The target is a stress-response A/B barrel domain-containing protein from Phaseoleae, and the binder is a nanobody. Residues are numbered sequentially along each chain.

Target sequence: MAEAKREVRLIVLAKFKEEATPEKIEEAITEYAKLVDVIPAMNSFHWGKDDSAKVNLHLHEGYTHIFESTFDNIEGVQEYEDHPDHAVFEKLLLSCTEKLLVITYQPTIVNLQK

Starting nanobody: QVQLQESGGGLVQAGGSLRLSCAASGSIFSISTIGWYRQAPGKEREFVAAIDPFGNTDYADSVKGRFTISRDNAKNTVYLQMNSLKPEDTAVYYCAVSSVLRPTRQYWGQGTQVTVSS

This is the structural model for those sequences.
């Protein structure tokens, strides 16, 4: 089974600064979400909070928020990275986060039984 | 467009010190990770040190305790203080800039020669 191009996923883990207000955090998330509507290469966006943090906080390096975006290929990621609206968002996110981890990967399809 | 200019290289006796500077033009410097890499003739380019936008530093084992990386975001400049230099530190040193939120982009300087005489 062959694919001409493989989807690229971008994962962002964030720990917001202690002094960041809930309003500032909501602003950052909102501006991130809007990028899917203005950057053609960005195919999807979703996010969530780490629901296990109250039980196993010390196991998560302090990250609290997870963001995921998808792209058709690496060139799409580069278009997203170069987009003017990404630059505005980038400064906003860095202004209110203490720690970020960013990973890109191409999912491997696992077919255990056909 | 980001452009990088290294300076501070030169010839120094073993045991001596040099301070390299990397000045960048461009709007993303203060939000970028800046690193130093080096390449000796006939060898692969190797990592030396890096500093991220949050001030966290990382060093190759071969330079730990001898080299210190620092940044001045107001001047768009990163410094590499190199102490206790050895002949094996002889290489062309390159500054590289990347952003944590732009994982597929990296910008390189032209390089500056460091020569450590025995």
């Amino acid at each position: 089974m062959a694919e001409a191009k493989r989807e690229v996923r971008l994962i962002v883990l964030a720990k917001f600064k202690e002094e960041a207000t809930p309003e500032k955090i909501e602003e950052a998330i909102t501006e991130y979400a809007k990028l899917v509507d203005v950057i053609p290469a960005m195919n999807s966006f979703h996010w969530g909070k780490d629901d296990s943090a109250k039980v196993n906080l010390h196991l998560h390096e302090g990250y609290t928020h997870i963001f995921e975006s998808t792209f058709d290929n690496i060139e799409g990621v580069q278009e997203y990275e170069d987009h003017p609206d990404h630059a505005v968002f980038e400064k906003l996110l860095l202004s209110c986060t203490e720690k970020l981890l960013v990973i890109t990967y191409q999912p491997t399809i696992v077919n255990l039984q056909k | 467009q980001v452009q990088l200019q290294e300076s501070g290289g030169g010839l120094v006796q073993a045991g001596g010190s040099l301070r390299l500077s990397c000045a960048a033009s461009g709007s993303i410097f203060s939000i970028s990770t800046i690193g130093w890499y080096r390449q000796a003739p006939g060898k692969e380019r190797e990592f030396v040190a890096a500093i991220d936008p949050f001030g966290n530093t990382d060093y190759a084992d071969s330079v730990k305790g001898r080299f210190t990386i620092s940044r001045d975001n107001a001047k768009n400049t990163v410094y590499l203080q190199m102490n206790s230099l050895k002949p094996e530190d002889t290489a062309v040193y390159y500054c590289a800039v990347s952003s944590v939120l732009r994982p597929t982009r990296q910008y390189w300087g032209q390089g500056t020669q460091v020569t450590v005489s025995s």

The structures here are computer models, and each verdict on binding is a prediction calculated from those models, not a laboratory measurement.

### Mutant 1: Ser99 and Leu101

Ser99 and Leu101 both sit in CDR3, the nanobody's third binding loop. What happens when both become a large aromatic, through Ser99→Tyr and Leu101→Tyr?

Predicted binding is greatly reduced, and the parent stays as it is. In the parent, Ser99 hydrogen-bonds to the target's Glu90. Leu101 lies against target residues Glu90, Leu93 and Leu100, while its backbone hydrogen-bonds to His86. The mutant's modelled placement is too uncertain to show what replaces these contacts. Tyrosine is much bulkier than either original residue, so crowding may be the trouble, but the pair cannot be split into separate effects.

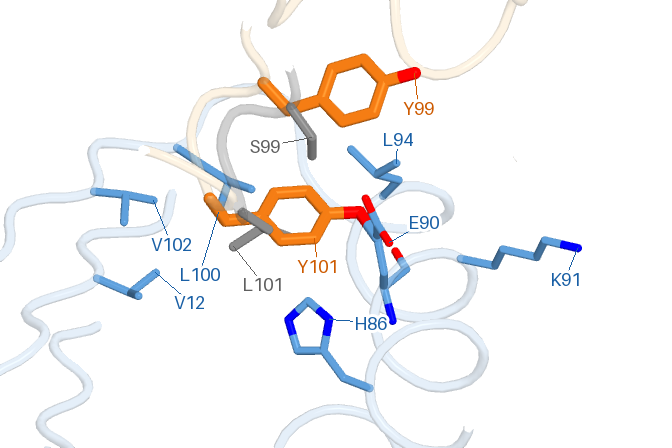
Ser99→Tyr and Leu101→Tyr, with the old side chains in gray, the new ones in orange and target residues, including His86, Glu90, Leu93 and Leu100, in blue. These views use one predicted model apiece and draw its polar contacts as dashes; a bond that most other predictions lack is treated as absent in the text.

### Mutant 2: Phe54, Val100, Leu101 and Arg105

Now four positions change at once: Phe54→Tyr in CDR2, and Val100→Asn, Leu101→Ser and Arg105→Met in CDR3. How does the parent's interface take this mixture?

Predicted affinity is far lower, so the parent is kept. There, Phe54 covers the target's Leu94, Glu98 and Lys99, Val100 meets Leu100 and Val102, and Arg105 forms a salt bridge with Asp82. Leu101 has the contacts already described. The model gives no dependable position for the mutant. One plausible cost is greasy contact, since asparagine and serine are more polar than the valine and leucine they replace. No single mutation can be blamed.

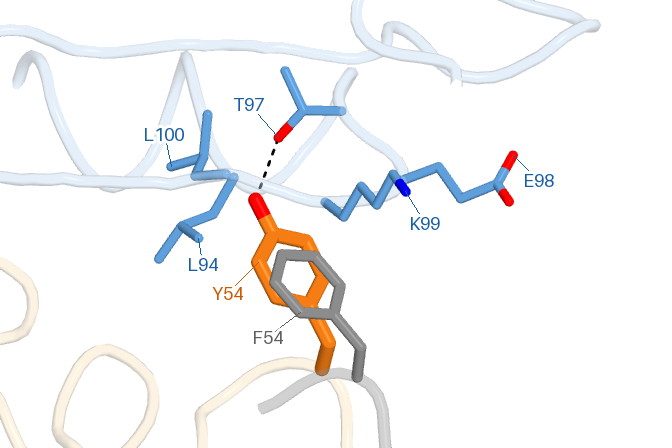
Phe54→Tyr beside the target's Leu94, Thr97, Glu98, Lys99 and Leu100.

### Mutant 3: Ile31 and Val100

Ile31 is in CDR1 and Val100 in CDR3. What if one hydrophobic residue shrinks and the other grows, with Ile31→Val and Val100→Phe?

Predicted binding is improved, and this mutant becomes the new parent. Val31 keeps all of Ile31's contacts, with the target's Glu90, Lys91 and Leu94. Phe100 still covers Leu100 but gives up Val102. Nearby, the binder's Pro53 now reaches Leu94, and Leu101 exchanges Leu100 for Val12 and Leu94. The gain may come from this wider greasy contact around Leu94, though the two mutations are not tested apart.

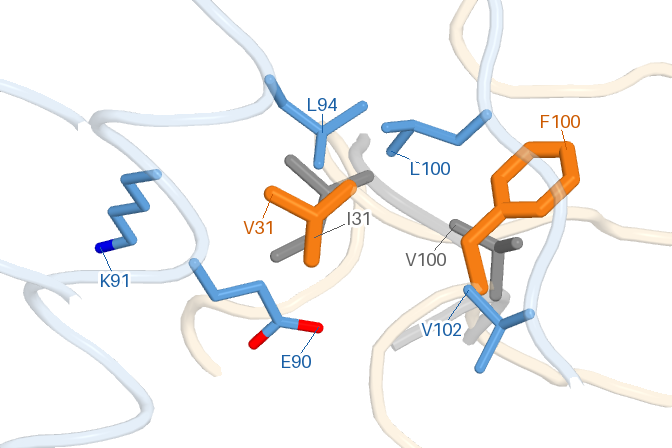
Ile31→Val and Val100→Phe beside the target's Glu90, Lys91, Leu94, Leu100 and Val102.

### Mutant 4: Leu101

Leu101 is tested alone with Leu101→Pro. Does a compact, rigid hydrophobic residue serve as well here in CDR3?

Predicted affinity is far lower, and the parent carries on. Its Leu101 nestles among the target's Val12, Glu90, Leu93 and Leu94, with a backbone hydrogen bond to His86. The proline version has no reliable modelled pose, so the fate of those contacts is unknown. Proline is hydrophobic too, which suggests that greasiness alone is not enough; its different shape and stiffer backbone may be what fails.

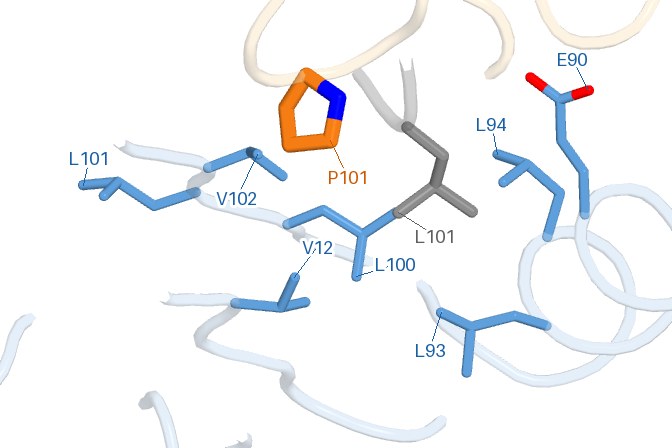
Leu101→Pro laid onto the earlier design's pose, with the target's Val12, Glu90, Leu93 and Leu94 among the residues drawn.

### Mutant 5: Ser27, Phe54, Leu101 and Arg105

Another set of four spans all three loops: Ser27→Met in CDR1, Phe54→Gln in CDR2, and Leu101→Phe and Arg105→Asn in CDR3. Where does this leave the interface?

Predicted binding is greatly reduced; the parent is unchanged. In it, Ser27 only grazes the target's Lys91, while Phe54 spreads over Leu94, Glu98, Lys99 and Leu100. Arg105 touches Gln78 and pairs with Asp82. The mutant's pose is too doubtful to interpret. Asparagine carries no charge, so losing the attraction to Asp82 may contribute, but four simultaneous mutations hide their individual shares.

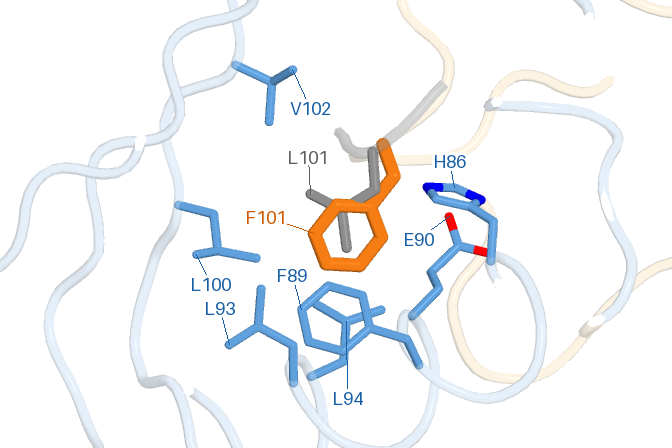
Leu101→Phe beside target residues including His86, Phe89, Glu90, Leu93 and Leu94.

### Mutant 6: Tyr107

Tyr107 lies toward the end of CDR3. What does a positive charge do there, through Tyr107→Arg?

Predicted affinity is far lower, and the parent remains. Tyr107 has only a marginal contact with the target's Asp82, and Arg107 holds no lasting contact at all. Elsewhere, Leu101 loses Val12 and Leu94, and Pro103 loses Glu81. Arginine might have been expected to attract Asp82, so charge does not account for the result. The losses at other residues hint that Tyr107 helps hold the loop in shape, but the contacts do not prove it.

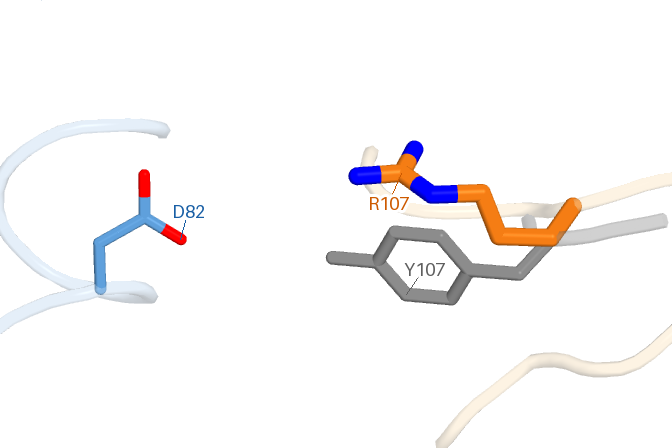
Tyr107→Arg beside the target's Asp82.

### Mutant 7: Tyr107 again

The same position now receives a smaller ring, with Tyr107→His. Is an aromatic side chain of a different kind acceptable?

Predicted binding is plainly reduced, though the drop is less severe than with arginine. The parent holds its place. His107 also fails to keep a steady contact with the target, and the binder's Pro53 and Leu101 both lose Leu94. As before, the harm appears away from the mutated residue, and the faint original contact with Asp82 is too little to explain it.

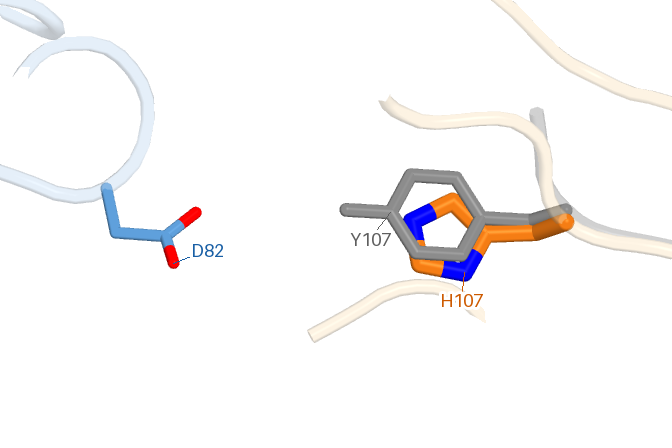
Tyr107→His beside the target's Asp82.

### Mutant 8: Arg102 and Thr104

In CDR3, Arg102→Lys keeps a positive charge while Thr104→Glu brings in a negative one. How do the two play out together?

Predicted affinity is far lower, so the parent stands. Its Arg102 touches the target's Glu81 and forms a salt bridge with Glu90. Thr104 rests on Val77 and Glu81, and hydrogen-bonds to Glu81 through both backbone and side chain. The new placement cannot be trusted in detail. A glutamate at 104 would bring like charge toward Glu81, a likely source of repulsion, though lysine's part is not isolated.

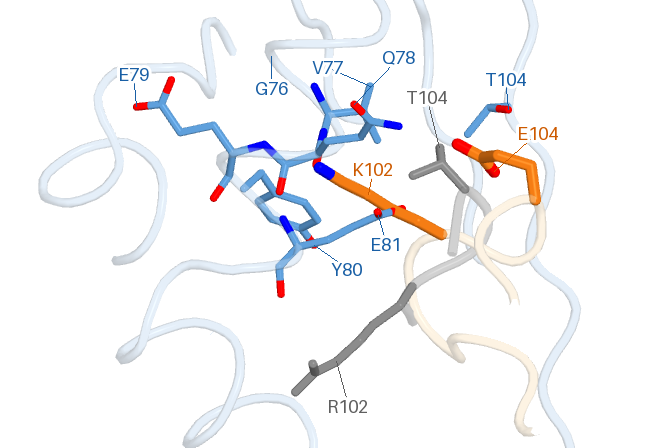
Arg102→Lys and Thr104→Glu laid onto the earlier design's pose, with the target's Val77 and Glu81 among the residues drawn.

### Mutant 9: Ser27, Phe54, Pro103 and Arg105

Four mutations arrive together: Ser27→Arg in CDR1, Phe54→Gly in CDR2, and Pro103→Lys and Arg105→Trp in CDR3. What becomes of the parent's contacts?

Predicted binding is greatly reduced, and the parent is retained. It relies on Phe54 for broad contact around the target's Leu94 and Leu100, on Pro103 for contact with Glu81, Val102 and Thr104, and on Arg105 for the salt bridge with Asp82. The mutant yields no clear pose. Glycine has no side chain with which to cover the surface Phe54 occupied, which probably hurts, but the four effects remain tangled.

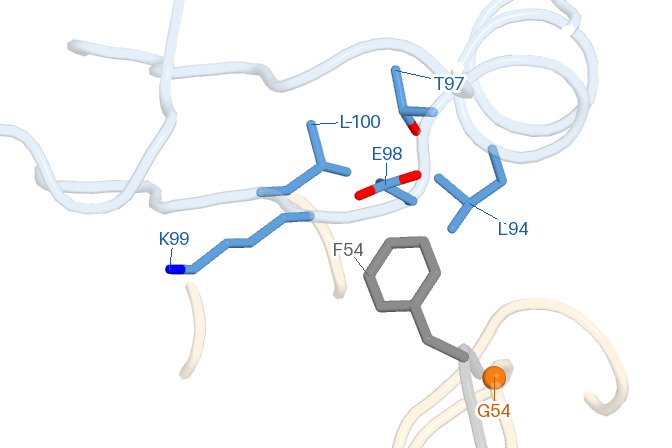
Phe54→Gly laid onto the earlier design's pose, beside the target's Leu94, Thr97, Glu98, Lys99 and Leu100.

### Mutant 10: Ser27 and Leu101

Here Ser27→Val makes the edge of CDR1 greasier, while Leu101→Lys puts a charge in CDR3. Can the interface absorb the exchange?

Predicted affinity is far lower; the parent does not change. Ser27 barely meets the target's Lys91, whereas Leu101 is surrounded by Val12, Glu90, Leu93 and Leu94. No firm pose emerges for the mutant. Lysine's charge is probably costly among those hydrophobic residues, even with Glu90 nearby, but the valine mutation was made at the same time.

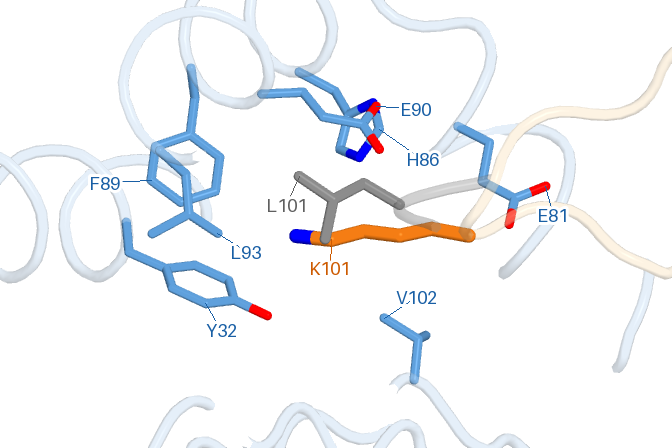
Leu101→Lys beside target residues including His86, Glu90 and Leu93.

### Mutant 11: Ser27 and Thr104

Ser27→Thr adds a little bulk in CDR1, and Thr104→Val trades a hydroxyl for a methyl group in CDR3. How much can such small changes matter?

Predicted binding is greatly reduced, and the parent continues. Thr104 in the parent hydrogen-bonds to the target's Glu81 with its side chain as well as its backbone. Valine is close to threonine in size but cannot form the side-chain bond, a reasonable candidate for the loss. The mutant's position is too uncertain to confirm this, and Ser27→Thr is not ruled out.

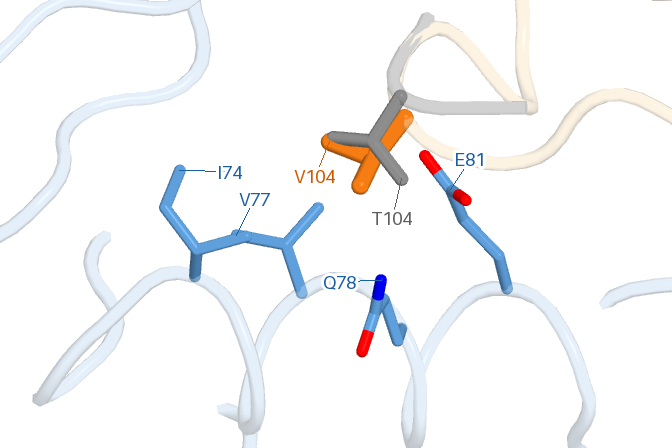
Thr104→Val beside the target's Ile74, Val77, Gln78 and Glu81.

### Mutant 12: Arg102

Now Arg102 is trimmed on its own, with Arg102→Ala. What does CDR3 do without this long, charged side chain?

Predicted affinity is far lower, so the parent remains. Ala102 touches the target's Tyr80 and Glu81, but the salt bridge with Glu90 is gone. Leu101 also loses Val12, Leu94 and its backbone hydrogen bond to His86. There are gains: Phe54 reaches Thr97, Ser99 reaches Glu81, and Arg105 pairs with Glu81. They evidently do not compensate in the prediction, perhaps because nothing else answers the charge of Glu90.

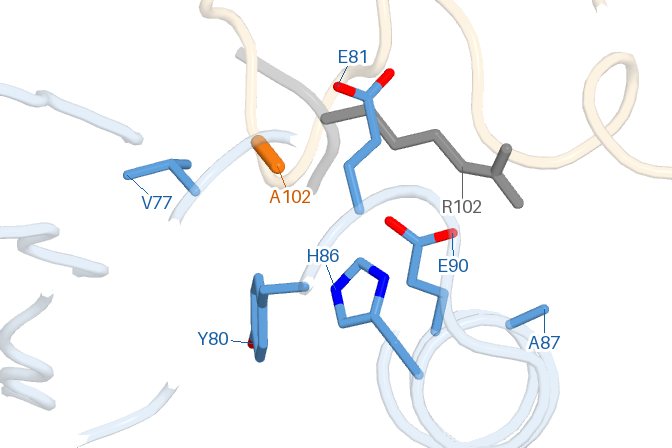
Arg102→Ala beside target residues including Tyr80, Glu81, His86 and Glu90.

### Mutant 13: Pro103

Pro103 sits in the middle of CDR3. Does a longer, flexible hydrophobic residue work there, with Pro103→Met?

Predicted binding is greatly reduced, and the parent is kept. Pro103 touches the target's Glu81, Val102 and Thr104; the methionine version has no well-defined pose to compare. Since methionine is also hydrophobic, the loss may reflect proline's rigidity more than its greasiness.

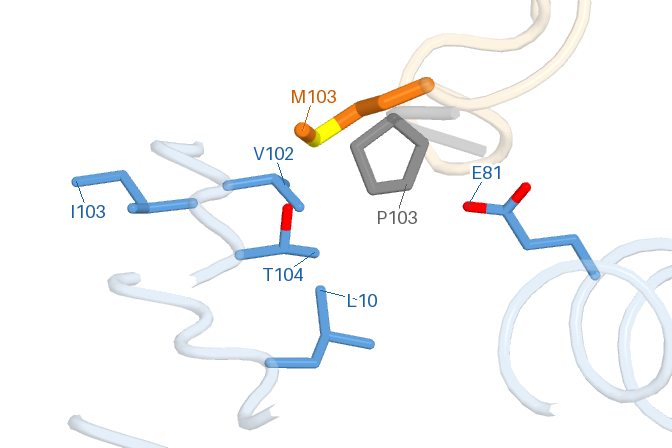
Pro103→Met beside target residues including Glu81, Val102 and Thr104.

### Mutant 14: Ser99

Ser99→Gly removes a small polar side chain from CDR3. How much does it contribute?

Predicted affinity is plainly lower, and the parent stays. Gly99 keeps no steady contact with the target, so the hydrogen bond to Glu90 disappears. Phe100 gains Val102, but Leu101 loses Val12 and Leu94, and Arg102 no longer lies against Glu90. Glycine has no side chain to offer a polar partner to Glu90, which likely explains part of the drop.

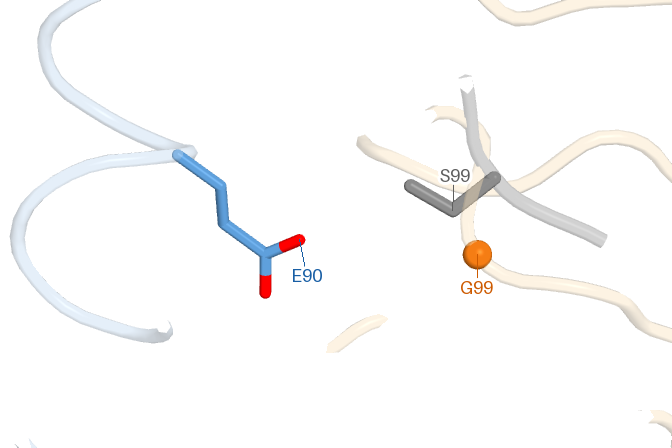
Ser99→Gly beside the target's Glu90.

### Mutant 15: Leu101 once more

Leu101→Ile is about as gentle as a mutation gets: same atoms, different branching. Does CDR3 notice?

Predicted binding is greatly reduced, leaving the parent in place. Leucine's contacts with the target's Val12, Glu90, Leu93 and Leu94 cannot be compared with isoleucine's, because the mutant's pose is unreliable. As size and greasiness are nearly identical, side-chain shape is the likeliest difference.

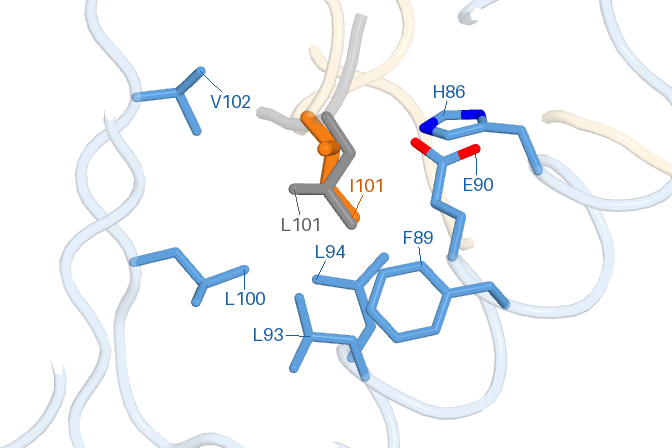
Leu101→Ile beside target residues including His86, Glu90, Leu93 and Leu94.

### Mutant 16: Phe54, Leu101, Thr104 and Tyr107

Phe54→Tyr in CDR2 joins Leu101→Gln, Thr104→Ser and Tyr107→Phe in CDR3. Three of these are close relatives of the originals. What does the set do?

Predicted affinity is far lower, and the parent persists. The mutant's arrangement on the target is unclear. Glutamine is polar where the parent's Leu101 meets the target's Val12, Leu93 and Leu94, so it is a reasonable suspect. The three milder mutations cannot be cleared or condemned from this result.

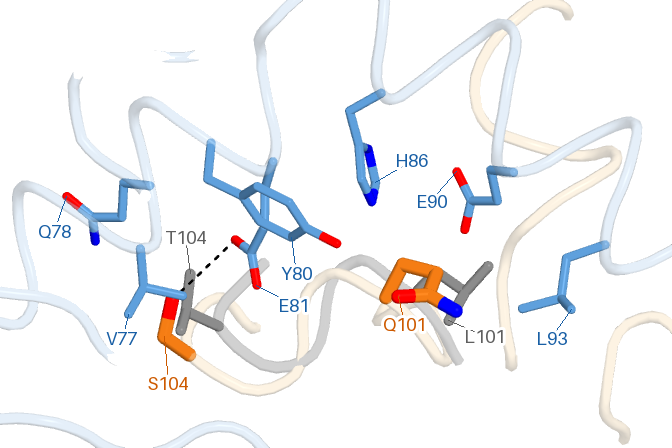
Leu101→Gln and Thr104→Ser beside target residues including Val77, Glu81, His86, Glu90 and Leu93.

### Mutant 17: Phe54

Phe54 in CDR2 changes alone, with Phe54→Trp. What does a larger aromatic ring system do here?

Predicted binding is improved, and this mutant becomes the parent. Trp54 keeps contact with the target's Leu94, Glu98, Lys99 and Leu100, adds Thr97, and its side chain hydrogen-bonds to the backbone of Leu94 and Thr97. Leu101 trades Leu94 for Leu100, and Arg105 also pairs with Glu81. Tryptophan combines a broad greasy surface with a polar group, which likely suits this mixed patch.

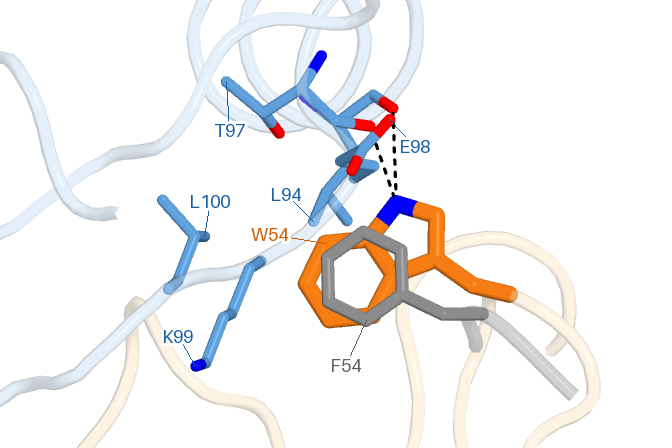
Phe54→Trp beside the target's Leu94, Thr97, Glu98, Lys99 and Leu100.

### Mutant 18: Ser30, Ser99, Phe100 and Arg102

Ser30→Asp falls in CDR1, while Ser99→Arg, Phe100→Val and Arg102→Ala fall in CDR3. What if the arginine is in effect moved from 102 to 99?

Predicted affinity is higher, and the mutant replaces the parent. Arg99 forms a salt bridge with the target's Glu90, and its side chain hydrogen-bonds to His86 and to the backbone of Glu81. Ala102 keeps only Glu81. Val100 touches Leu94 and Leu100, Leu101 regains Leu94, and Ser27's backbone bonds to Lys91. Asp30 barely touches Leu94. Some contacts go: Trp54 with Lys99, Pro103 with Glu81, and Arg105's pairing with Glu81. Arg99 probably takes over the charge pairing that Arg102 supplied, but the four mutations share the credit.

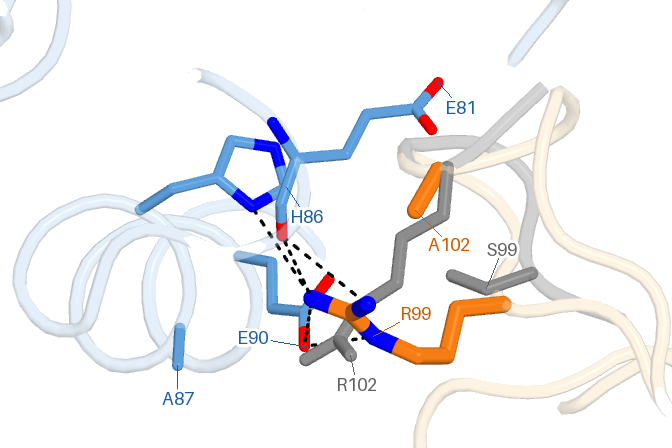
Ser99→Arg and Arg102→Ala beside the target's Glu81, His86, Ala87 and Glu90.

### The best design, and what this target wants

This last mutant is the best overall, with predicted binding much improved over the starting nanobody. Its modelled interface earns only moderate confidence.

Final nanobody: QVQLQESGGGLVQAGGSLRLSCAASGSIFDVSTIGWYRQAPGKEREFVAAIDPWGNTDYADSVKGRFTISRDNAKNTVYLQMNSLKPEDTAVYYCAVSRVLAPTRQYWGQGTQVTVSS

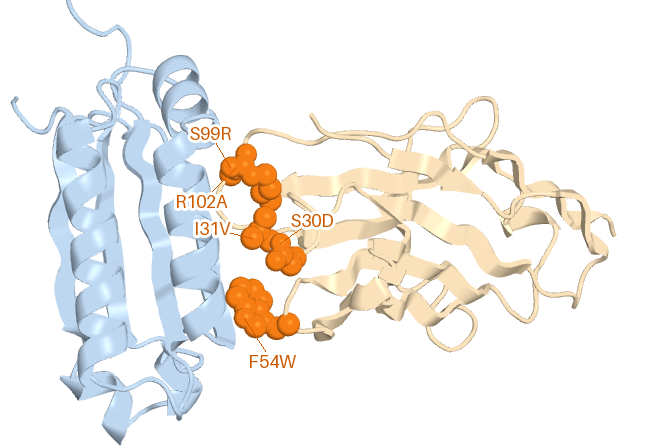
The whole final complex, with the target in pale blue, the binder in pale orange and the side chains that differ from the start as orange spheres.

The predictions favor a greasy core with charged and polar contacts around it. At the core, binder Leu101 meets the target's Val12, Leu93, Leu94 and Leu100. Keep it leucine: proline and isoleucine fail even alone, and every other replacement fails in company. Position 54 favors a broad aromatic, with tryptophan the clear choice over phenylalanine; tyrosine was never tested alone. Small hydrophobics suit 31 and 100, although phenylalanine at 100 also appears in an improved design.

The target's acidic Glu90 favors a positive partner. Arginine can supply it from 102 or, in the final design, from 99. Removing Arg102 without that substitute is predicted to be costly. Arg105 faces Asp82, and every design that replaces it does worse, though always alongside other mutations. Thr104, which bonds to Glu81, carries the same caution.

Pro103 and Tyr107 are best left alone: single mutations at each lower predicted affinity, even though Tyr107 hardly touches the target. Above all, the predictions advise against polar or reshaped side chains at 101, and against leaving Glu90 without a partner.